Antibody Fv design against a Bacteroidota copper chaperone

The site on this copper chaperone from Bacteroidota poses a mixed chemical problem: lysines, an aspartate, exposed backbone groups and aliphatic side chains lie close together, and a binder must accommodate them all. The binder is an antibody Fv, and the target may be one domain of a larger protein. All structures and binding outcomes described here are computed, not measured.

Target sequence: MKTIELKIPNLKCMGCVNTVHSNLKKMDGVVNVDSNLSTKTTVVEYDENIVTPEAMVKTLGSIGYPVE

Starting design: VH: EVQLVESGGGLVQPGGSLRLSCAASGFSLNTFSVHWVRQAPGQGLEWVAYIKARFDIESYADSVKGRFTISADTSKNTAYLQMNSLRAEDTAVYYCARRMPPPSSYPYYYGIAYWGQGTLVTVSS VL: DIQMTQSPSSLSASVGDRVTITCRASQSIGYTLAWYQQKPGKAPKLLIYSTSYLASGVPSRFSGSRSGTDFTLTISSLQPEDFATYYCQQYDIVSQEITFGQGTKVEIK

In silico complex, binder last:
Amino acid sequence: MKTIELKIPNLKCMGCVNTVHSNLKKMDGVVNVDSNLSTKTTVVEYDENIVTPEAMVKTLGSIGYPVE
Amino acid sequence: EVQLVESGGGLVQPGGSLRLSCAASGFSLNTFSVHWVRQAPGQGLEWVAYIKARFDIESYADSVKGRFTISADTSKNTAYLQMNSLRAEDTAVYYCARRMPPPSSYPYYYGIAYWGQGTLVTVSS
Amino acid sequence: DIQMTQSPSSLSASVGDRVTITCRASQSIGYTLAWYQQKPGKAPKLLIYSTSYLASGVPSRFSGSRSGTDFTLTISSLQPEDFATYYCQQYDIVSQEITFGQGTKVEIK
Repeated sequence: MKTIELKIPNLKCMGCVNTVHSNLKKMDGVVNVDSNLSTKTTVVEYDENIVTPEAMVKTLGSIGYPVE
Repeated sequence: EVQLVESGGGLVQPGGSLRLSCAASGFSLNTFSVHWVRQAPGQGLEWVAYIKARFDIESYADSVKGRFTISADTSKNTAYLQMNSLRAEDTAVYYCARRMPPPSSYPYYYGIAYWGQGTLVTVSS
Repeated sequence: DIQMTQSPSSLSASVGDRVTITCRASQSIGYTLAWYQQKPGKAPKLLIYSTSYLASGVPSRFSGSRSGTDFTLTISSLQPEDFATYYCQQYDIVSQEITFGQGTKVEIK
């Protein structure tokens, strides 16, 4: 298990958080997702043998939430 | 070795109920979603439902919404498909299936690579 | 909802032929398309994922491509073991819902 913090400039409201969380939680290998609107960050706990940060970044970019 | 074994198929009357099981091994239902896909005799493939047990996420095809319920018992590493109000058009081989692990390259989708052998459900008077 | 239309519904071909199967999406789906092979009495086998990537163990005679909403599976030189039914399959990364095409049966001439 690893943890990563993703900076997401478009994370502006709870609707954004819900969208980001929904898409990350559906990815195989993701086991926890938590966001902070003040810092515009999302912390993901994941199984590094199943999913990569690169796949998360690609998924979020495709739905309008690019990661810095 | 990843394996998926379906069970619980059989003959049932229209309006009846049946529960299918999908026993998973070689991976955890806490980390991988499981899909149900069915195939009526002589027909194509139809996606039915999926569950990601870790987050209680589930989704259903329109053709089964309100009648079918997917669930999982992660302590037994087993998913279930509860089928109620069965109709003749629900007659099919039911597969449980899992996606391939994401490759290191940049795919937006990585397909369903692991399938069970299927269990036959026949809805007939 | 996204509809996937395969063509042709069936075709007859000889060993060594180049075979092309097309799948058209009713709206833009990007690259979230897979191809499966299925033989009678067997579960489907993943051939291609993300439009053009070969699954493990799939021979290089299989290839996939995209032009707009048209996706193509090509078998460059048909082999005896390739007589089967082929399905395209769209995947919605947001909903994780799946849509299959209706299938294309490839038969020996």

Numbering is sequential along each chain, not by an antibody convention. Initially, heavy-chain CDR-H1 and CDR-H2 face the target from K25 to N32, where a helix leads through a loop into a strand, and CDR-H1 also reaches target I50. Each candidate derives from the running best, which begins as the starting design.

Candidate 1. The mutations are heavy-chain F to V at position 55, heavy-chain Y to P at position 106 and light-chain Q to R at position 96. F55 rests against target K25, V30, V31 and N32, Y106 grazes target K58, and Q96 lies against target K26. The candidate is predicted to underperform the running best and is dropped. It yields no reliable pose, so its contacts are unknown. Lost aromatic surface or a positive charge beside K26 could each contribute.

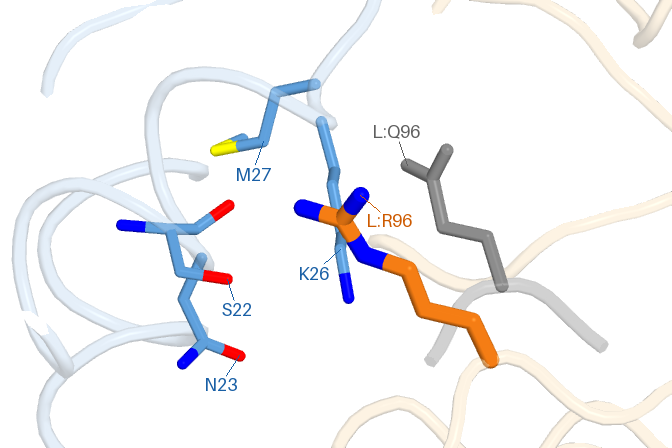
Light-chain Q to R at position 96, laid onto the earlier design's pose near target S22, N23, K26 and M27, with the old side chain gray, the new one orange and target residues blue. The close-ups each come from a single predicted structure, whose polar contacts are dashed; the description keeps to bonds found in a majority of the models.

Candidate 2. The heavy chain takes I to L at position 57, P to G at position 102 and Y to M at position 106. I57 contacts target K25, while in CDR-H3, P102 skims target I50 and V51 and Y106 skims K58. Predicted affinity stays put, and the mutations are not kept. L57 reaches both K25 and K26, G102 forms a backbone-to-backbone hydrogen bond with I50, and M106 has no lasting contact. Together these shifts bring no evident gain.

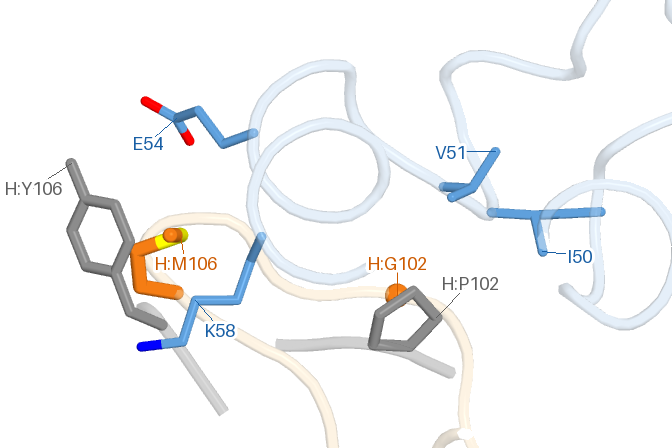
Heavy-chain P to G at position 102 and Y to M at position 106, with target I50, V51, E54 and K58.

Candidate 3. The sole mutation is heavy-chain K to R at position 52, in CDR-H2, where the lysine hydrogen-bonds to the backbone of target K25, M27 and V30. Predicted affinity goes up sharply, and this becomes the running best. R52 bonds to the same residues, and heavy-chain P107 gains contact with target E54. Arginine's broad guanidinium group offers more hydrogen-bond donors and probably fits the backbone carbonyls at the helix end better.

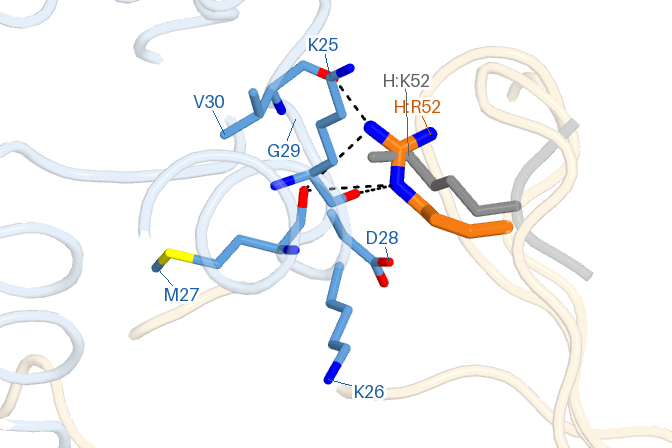
Heavy-chain K to R at position 52, with target K25 through V30.

Candidate 4. The heavy chain takes F to L at position 32, Y to F at position 50 and Y to F at position 108. F32 sits against target D28 and I50, Y50 brushes target K26, and Y108 lies along target K58. The computed effect on binding is neutral, and the running best stands. L32 and F108 retain the old contacts, F50 has no stable partner, and heavy-chain R52 settles against target M27 and D28. Neither tyrosine hydroxyl appears essential.

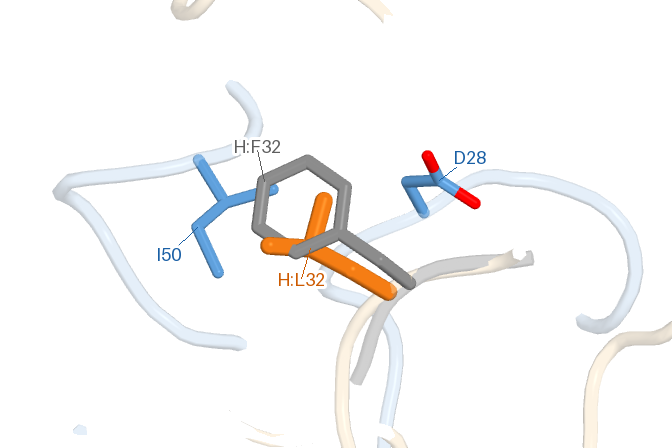
Heavy-chain F to L at position 32, with target D28 and I50.

Candidate 5. The mutation is heavy-chain F to K at position 32, the CDR-H1 residue that contacts target D28 and I50. The modelled interaction loses much of its strength against the running best, and the candidate is discarded. K32 still touches I50 but loses D28, forming no salt bridge despite the opposite charges. The likely cost is replacing nonpolar packing with a partly buried charge that has no partner.

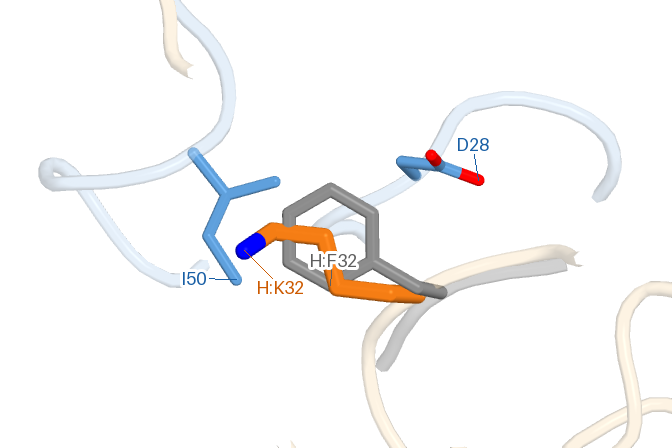
Heavy-chain F to K at position 32, with target D28 and I50.

Candidate 6. The mutation is heavy-chain F to Y at position 55, whose ring covers target K25, V30 and V31. This variant is predicted to bind worse and is not kept. Y55 retains K25 and hydrogen-bonds to the V31 backbone, but no longer packs against either valine. Heavy-chain P102 gains target N49, while P107 loses target A55. The new polar bond apparently fails to repay the lost hydrophobic contact.

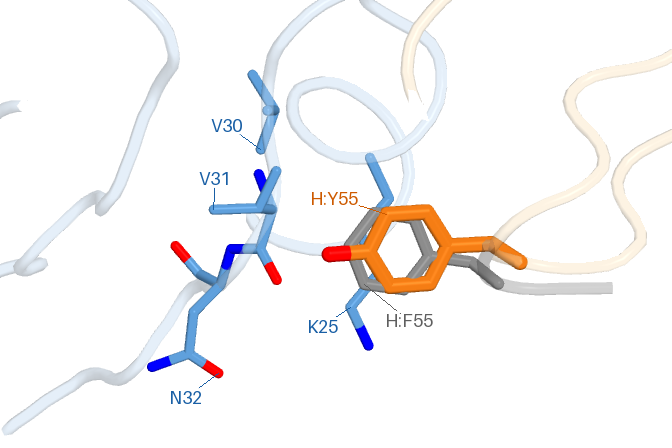
Heavy-chain F to Y at position 55, with target K25, V30, V31 and N32.

Candidate 7. The heavy chain takes R to L at position 52, F to W at position 55 and P to N at position 107. R52 bonds to the target backbone, F55 covers target K25, V30 and V31, and P107 meets target E54 and A55. The candidate is predicted to underperform the running best by a wide margin and is dropped. L52 only grazes K25 through D28, and N107 only grazes K58, although heavy-chain Y108 picks up A55. W55 contacts K25, V31 and N32 and bonds to the V30 backbone. Leucine's inability to replace arginine's hydrogen bonds is a plausible cause, but is not isolated.

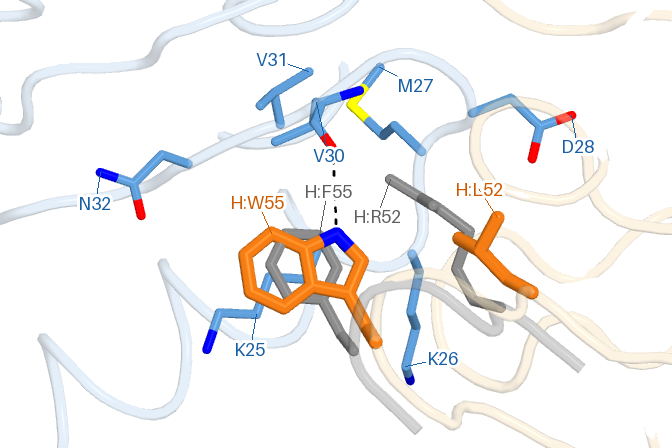
Heavy-chain F to W at position 55 and R to L at position 52, with target K25 through D28 and V30 through N32.

Candidate 8. The heavy chain takes F to R at position 32, R to Q at position 52 and Y to V at position 110. F32 contacts target D28 and I50, R52 bonds to the backbone of target K25, M27 and V30, and Y110 brushes target A55. Affinity is expected to decrease, so the running best remains. R32 keeps both contacts, Q52 bonds only to K25, and V110 has no consistent partner. The thinner bonding network and the charge at position 32 are both possible causes.

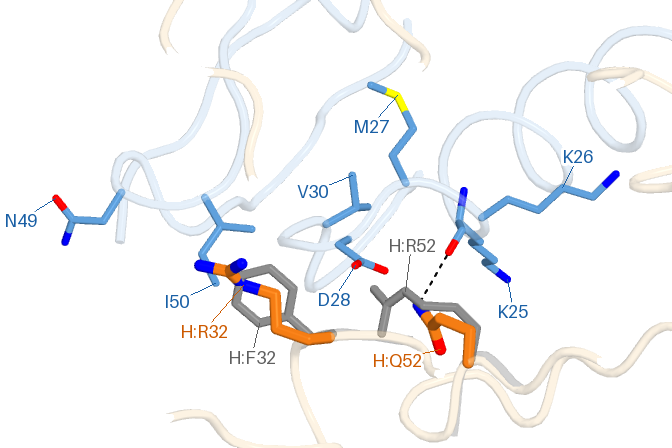
Heavy-chain R to Q at position 52 and F to R at position 32, with target residues including K25, M27, D28, V30 and I50.

Candidate 9. The heavy chain takes T to L at position 31 and E to T at position 58. T31 touches target I50 and shares a backbone hydrogen bond with target G29, whereas E58 has no stable contact. Predicted affinity goes up substantially, and both mutations join the running best. The contacts are unchanged and do not explain the gain. Leucine may cover I50 better, or removing a negative charge may help indirectly, but neither mutation is tested alone.

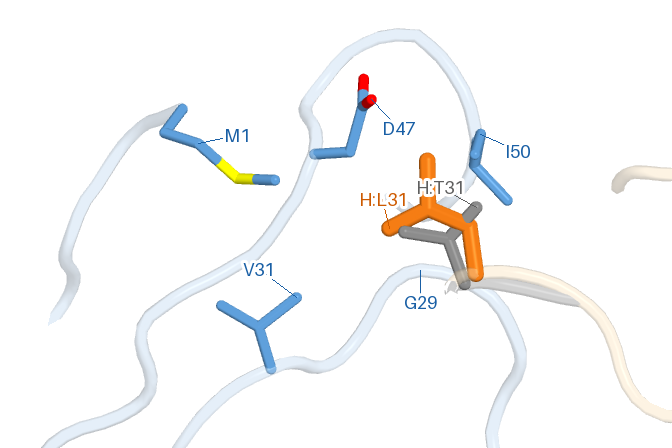
Heavy-chain T to L at position 31, with target M1, G29, V31, D47 and I50.

Candidate 10. The mutation is light-chain Y to L at position 91, a CDR-L3 residue without a persistent target contact. The predicted effect on binding is neutral, and the tyrosine stays. L91 also fails to engage the target, which probably explains the indifference.

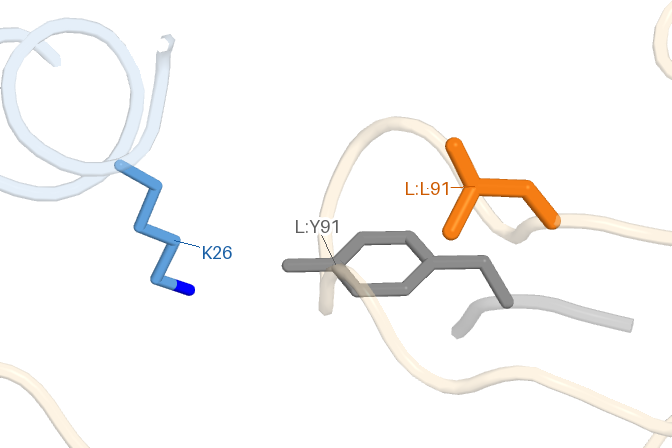
Light-chain Y to L at position 91, with target K26.

Candidate 11. The mutation is heavy-chain R to K at position 99, in CDR-H3, where arginine lies against target D28 and forms a salt bridge with it. The modelled interaction keeps the strength of the running best, and the mutation is not adopted here. K99 makes only glancing contact with D28. The salt bridge therefore seems dispensable, at least while a positive charge remains nearby.

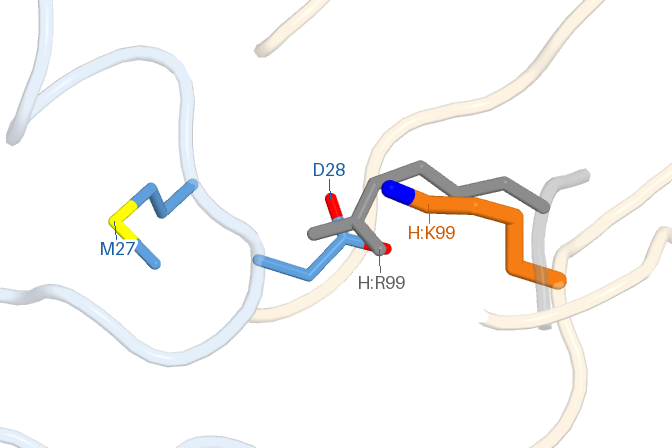
Heavy-chain R to K at position 99, with target M27 and D28.

Candidate 12. The mutation is heavy-chain F to V at position 32, again replacing the ring beside target D28 and I50. This variant is predicted to bind about the same, and F32 is retained. V32 preserves both contacts. Taken with the leucine and lysine results, this suggests that nonpolar character matters more here than size or aromaticity.

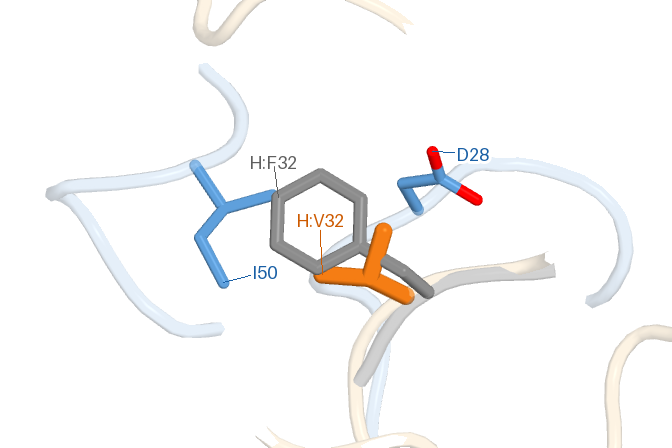
Heavy-chain F to V at position 32, with target D28 and I50.

Candidate 13. The mutation is heavy-chain Y to N at position 106, which only skims target K58. The candidate is predicted to perform like the running best and is set aside. N106 makes no regular contact, so the tyrosine's marginal one likely contributes little.

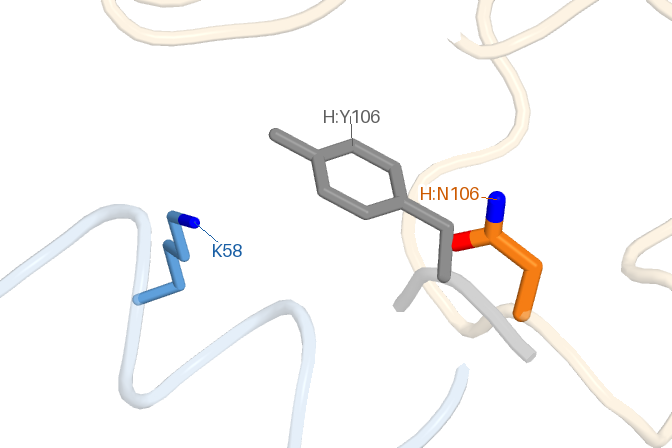
Heavy-chain Y to N at position 106, with target K58.

Candidate 14. The mutations are heavy-chain F to W at position 55, heavy-chain R to G at position 99 and light-chain Y to V at position 91. F55 covers target K25, V30 and V31, R99 pairs with target D28, and Y91 has no stable partner. Affinity is expected to decrease steeply, and the candidate is dropped. W55 trades V30 for N32, while G99 and V91 stay off the target. Poorer ring fit, lost charge or a looser CDR-H3 could each be responsible.

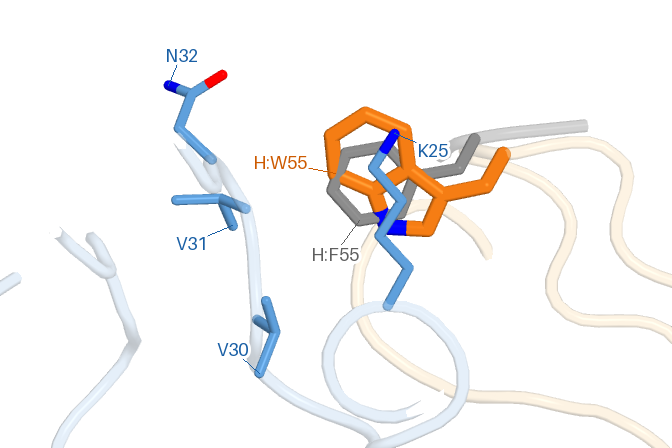
Heavy-chain F to W at position 55, with target K25, V30, V31 and N32.

Candidate 15. The heavy chain takes S to G at position 33, R to Q at position 52 and R to K at position 99. S33 hydrogen-bonds to target D28 through both backbone and side chain, R52 bonds to the target backbone and touches K26, and R99 pairs with D28. Predicted affinity goes down heavily, and nothing is carried forward. No dependable pose emerges. Since K99 alone is tolerated, suspicion falls on positions 33 and 52, or on weakening several polar contacts together.

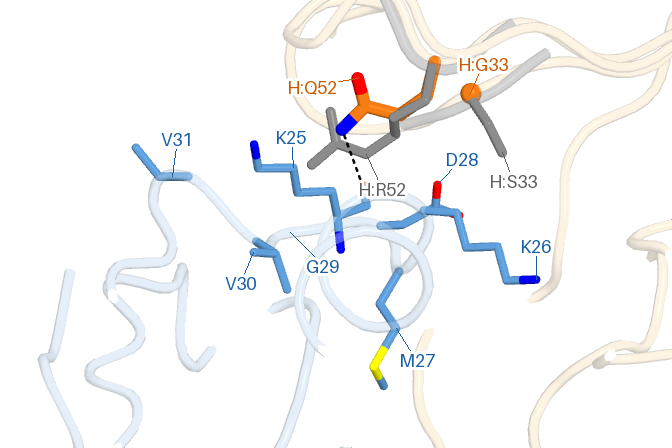
Heavy-chain R to Q at position 52 and S to G at position 33, with target K25 through V31.

Candidate 16. The mutations are heavy-chain P to A at position 102 and light-chain A to Q at position 55. P102 now rests on target I50, and light-chain A55 has no lasting contact. The computed effect on binding is neutral, leaving the running best unchanged. Q55 remains unengaged, while A102 forms a backbone-to-backbone hydrogen bond with I50, as glycine did. Replacing proline frees an amide NH, and the new bond may simply offset the lost packing.

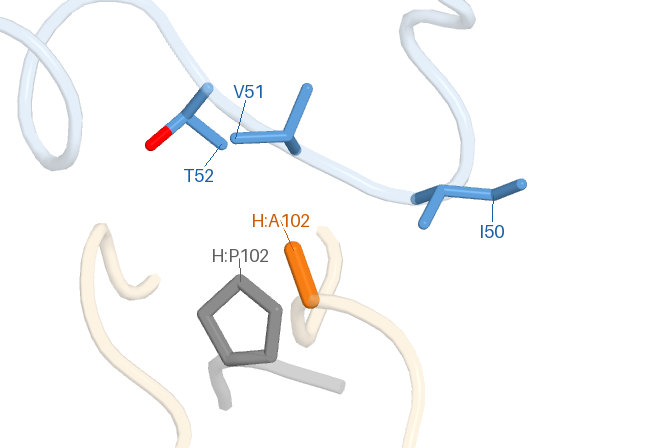
Heavy-chain P to A at position 102, with target I50, V51 and T52.

Candidate 17. The heavy chain takes R to K at position 99, P to A at position 102 and P to T at position 103. R99 pairs with target D28, P102 rests on target I50, and P103 has no stable contact. The modelled interaction gains strength over the running best, and all three mutations are kept. K99 grazes D28, A102 bonds to the I50 backbone, T103 stays unengaged, and heavy-chain P101 now packs against I50. Removing adjacent prolines may let the loop settle closer, but T103 is never tested alone and the gain may need the combination.

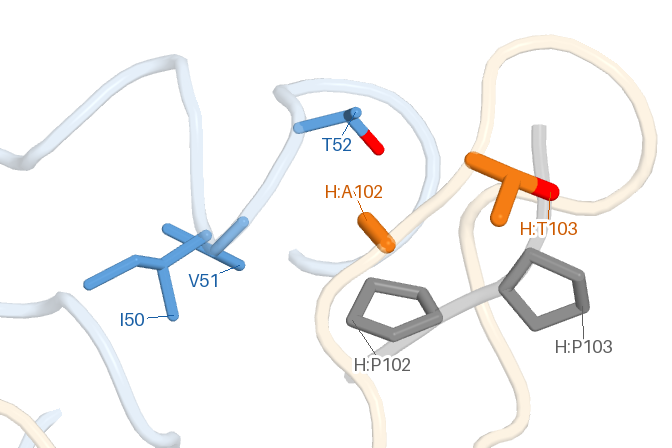
Heavy-chain P to A at position 102 and P to T at position 103, with target I50, V51 and T52.

Candidate 17 is the overall best, with a confidently modelled interface and far stronger predicted binding than the starting design. It carries heavy-chain L31, R52, T58, K99, A102 and T103, and an unchanged light chain.

Final design: VH: EVQLVESGGGLVQPGGSLRLSCAASGFSLNLFSVHWVRQAPGQGLEWVAYIRARFDITSYADSVKGRFTISADTSKNTAYLQMNSLRAEDTAVYYCARKMPATSSYPYYYGIAYWGQGTLVTVSS VL: DIQMTQSPSSLSASVGDRVTITCRASQSIGYTLAWYQQKPGKAPKLLIYSTSYLASGVPSRFSGSRSGTDFTLTISSLQPEDFATYYCQQYDIVSQEITFGQGTKVEIK

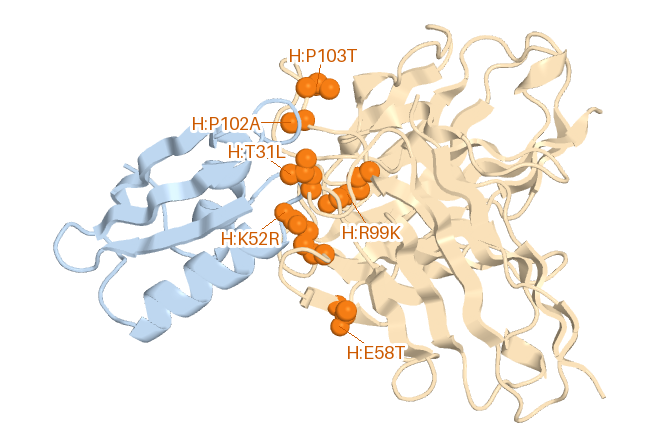
The final complex, with the target pale blue, the binder pale orange and side chains that differ from the start as orange spheres.

The predictions favor a binder that satisfies the target's exposed backbone and surrounds it with nonpolar packing. The clearest preference is for arginine at heavy-chain position 52, bonding to target M27 and V30. Phenylalanine at heavy-chain position 55 suits target K25, V30 and V31. Around target I50, the favored arrangement is heavy-chain L31, a nonpolar residue at 32, P101 and a free backbone amide at 102, although the separate contributions are unresolved. Heavy-chain S33 bonds to target D28, where position 99 can be arginine or lysine.

Heavy-chain R54, I57 and Y108 and light-chain I93, V94 and Q96 complete the modelled interface, though none is tested alone. Heavy-chain position 106 and light-chain position 91 tolerate the single substitutions tried. The predictions argue against lysine at heavy-chain position 32 and tyrosine at 55. Less directly, because the evidence comes from combined mutations, they also disfavor leucine or glutamine at heavy-chain position 52, valine or tryptophan at 55, and glycine at 33 or 99.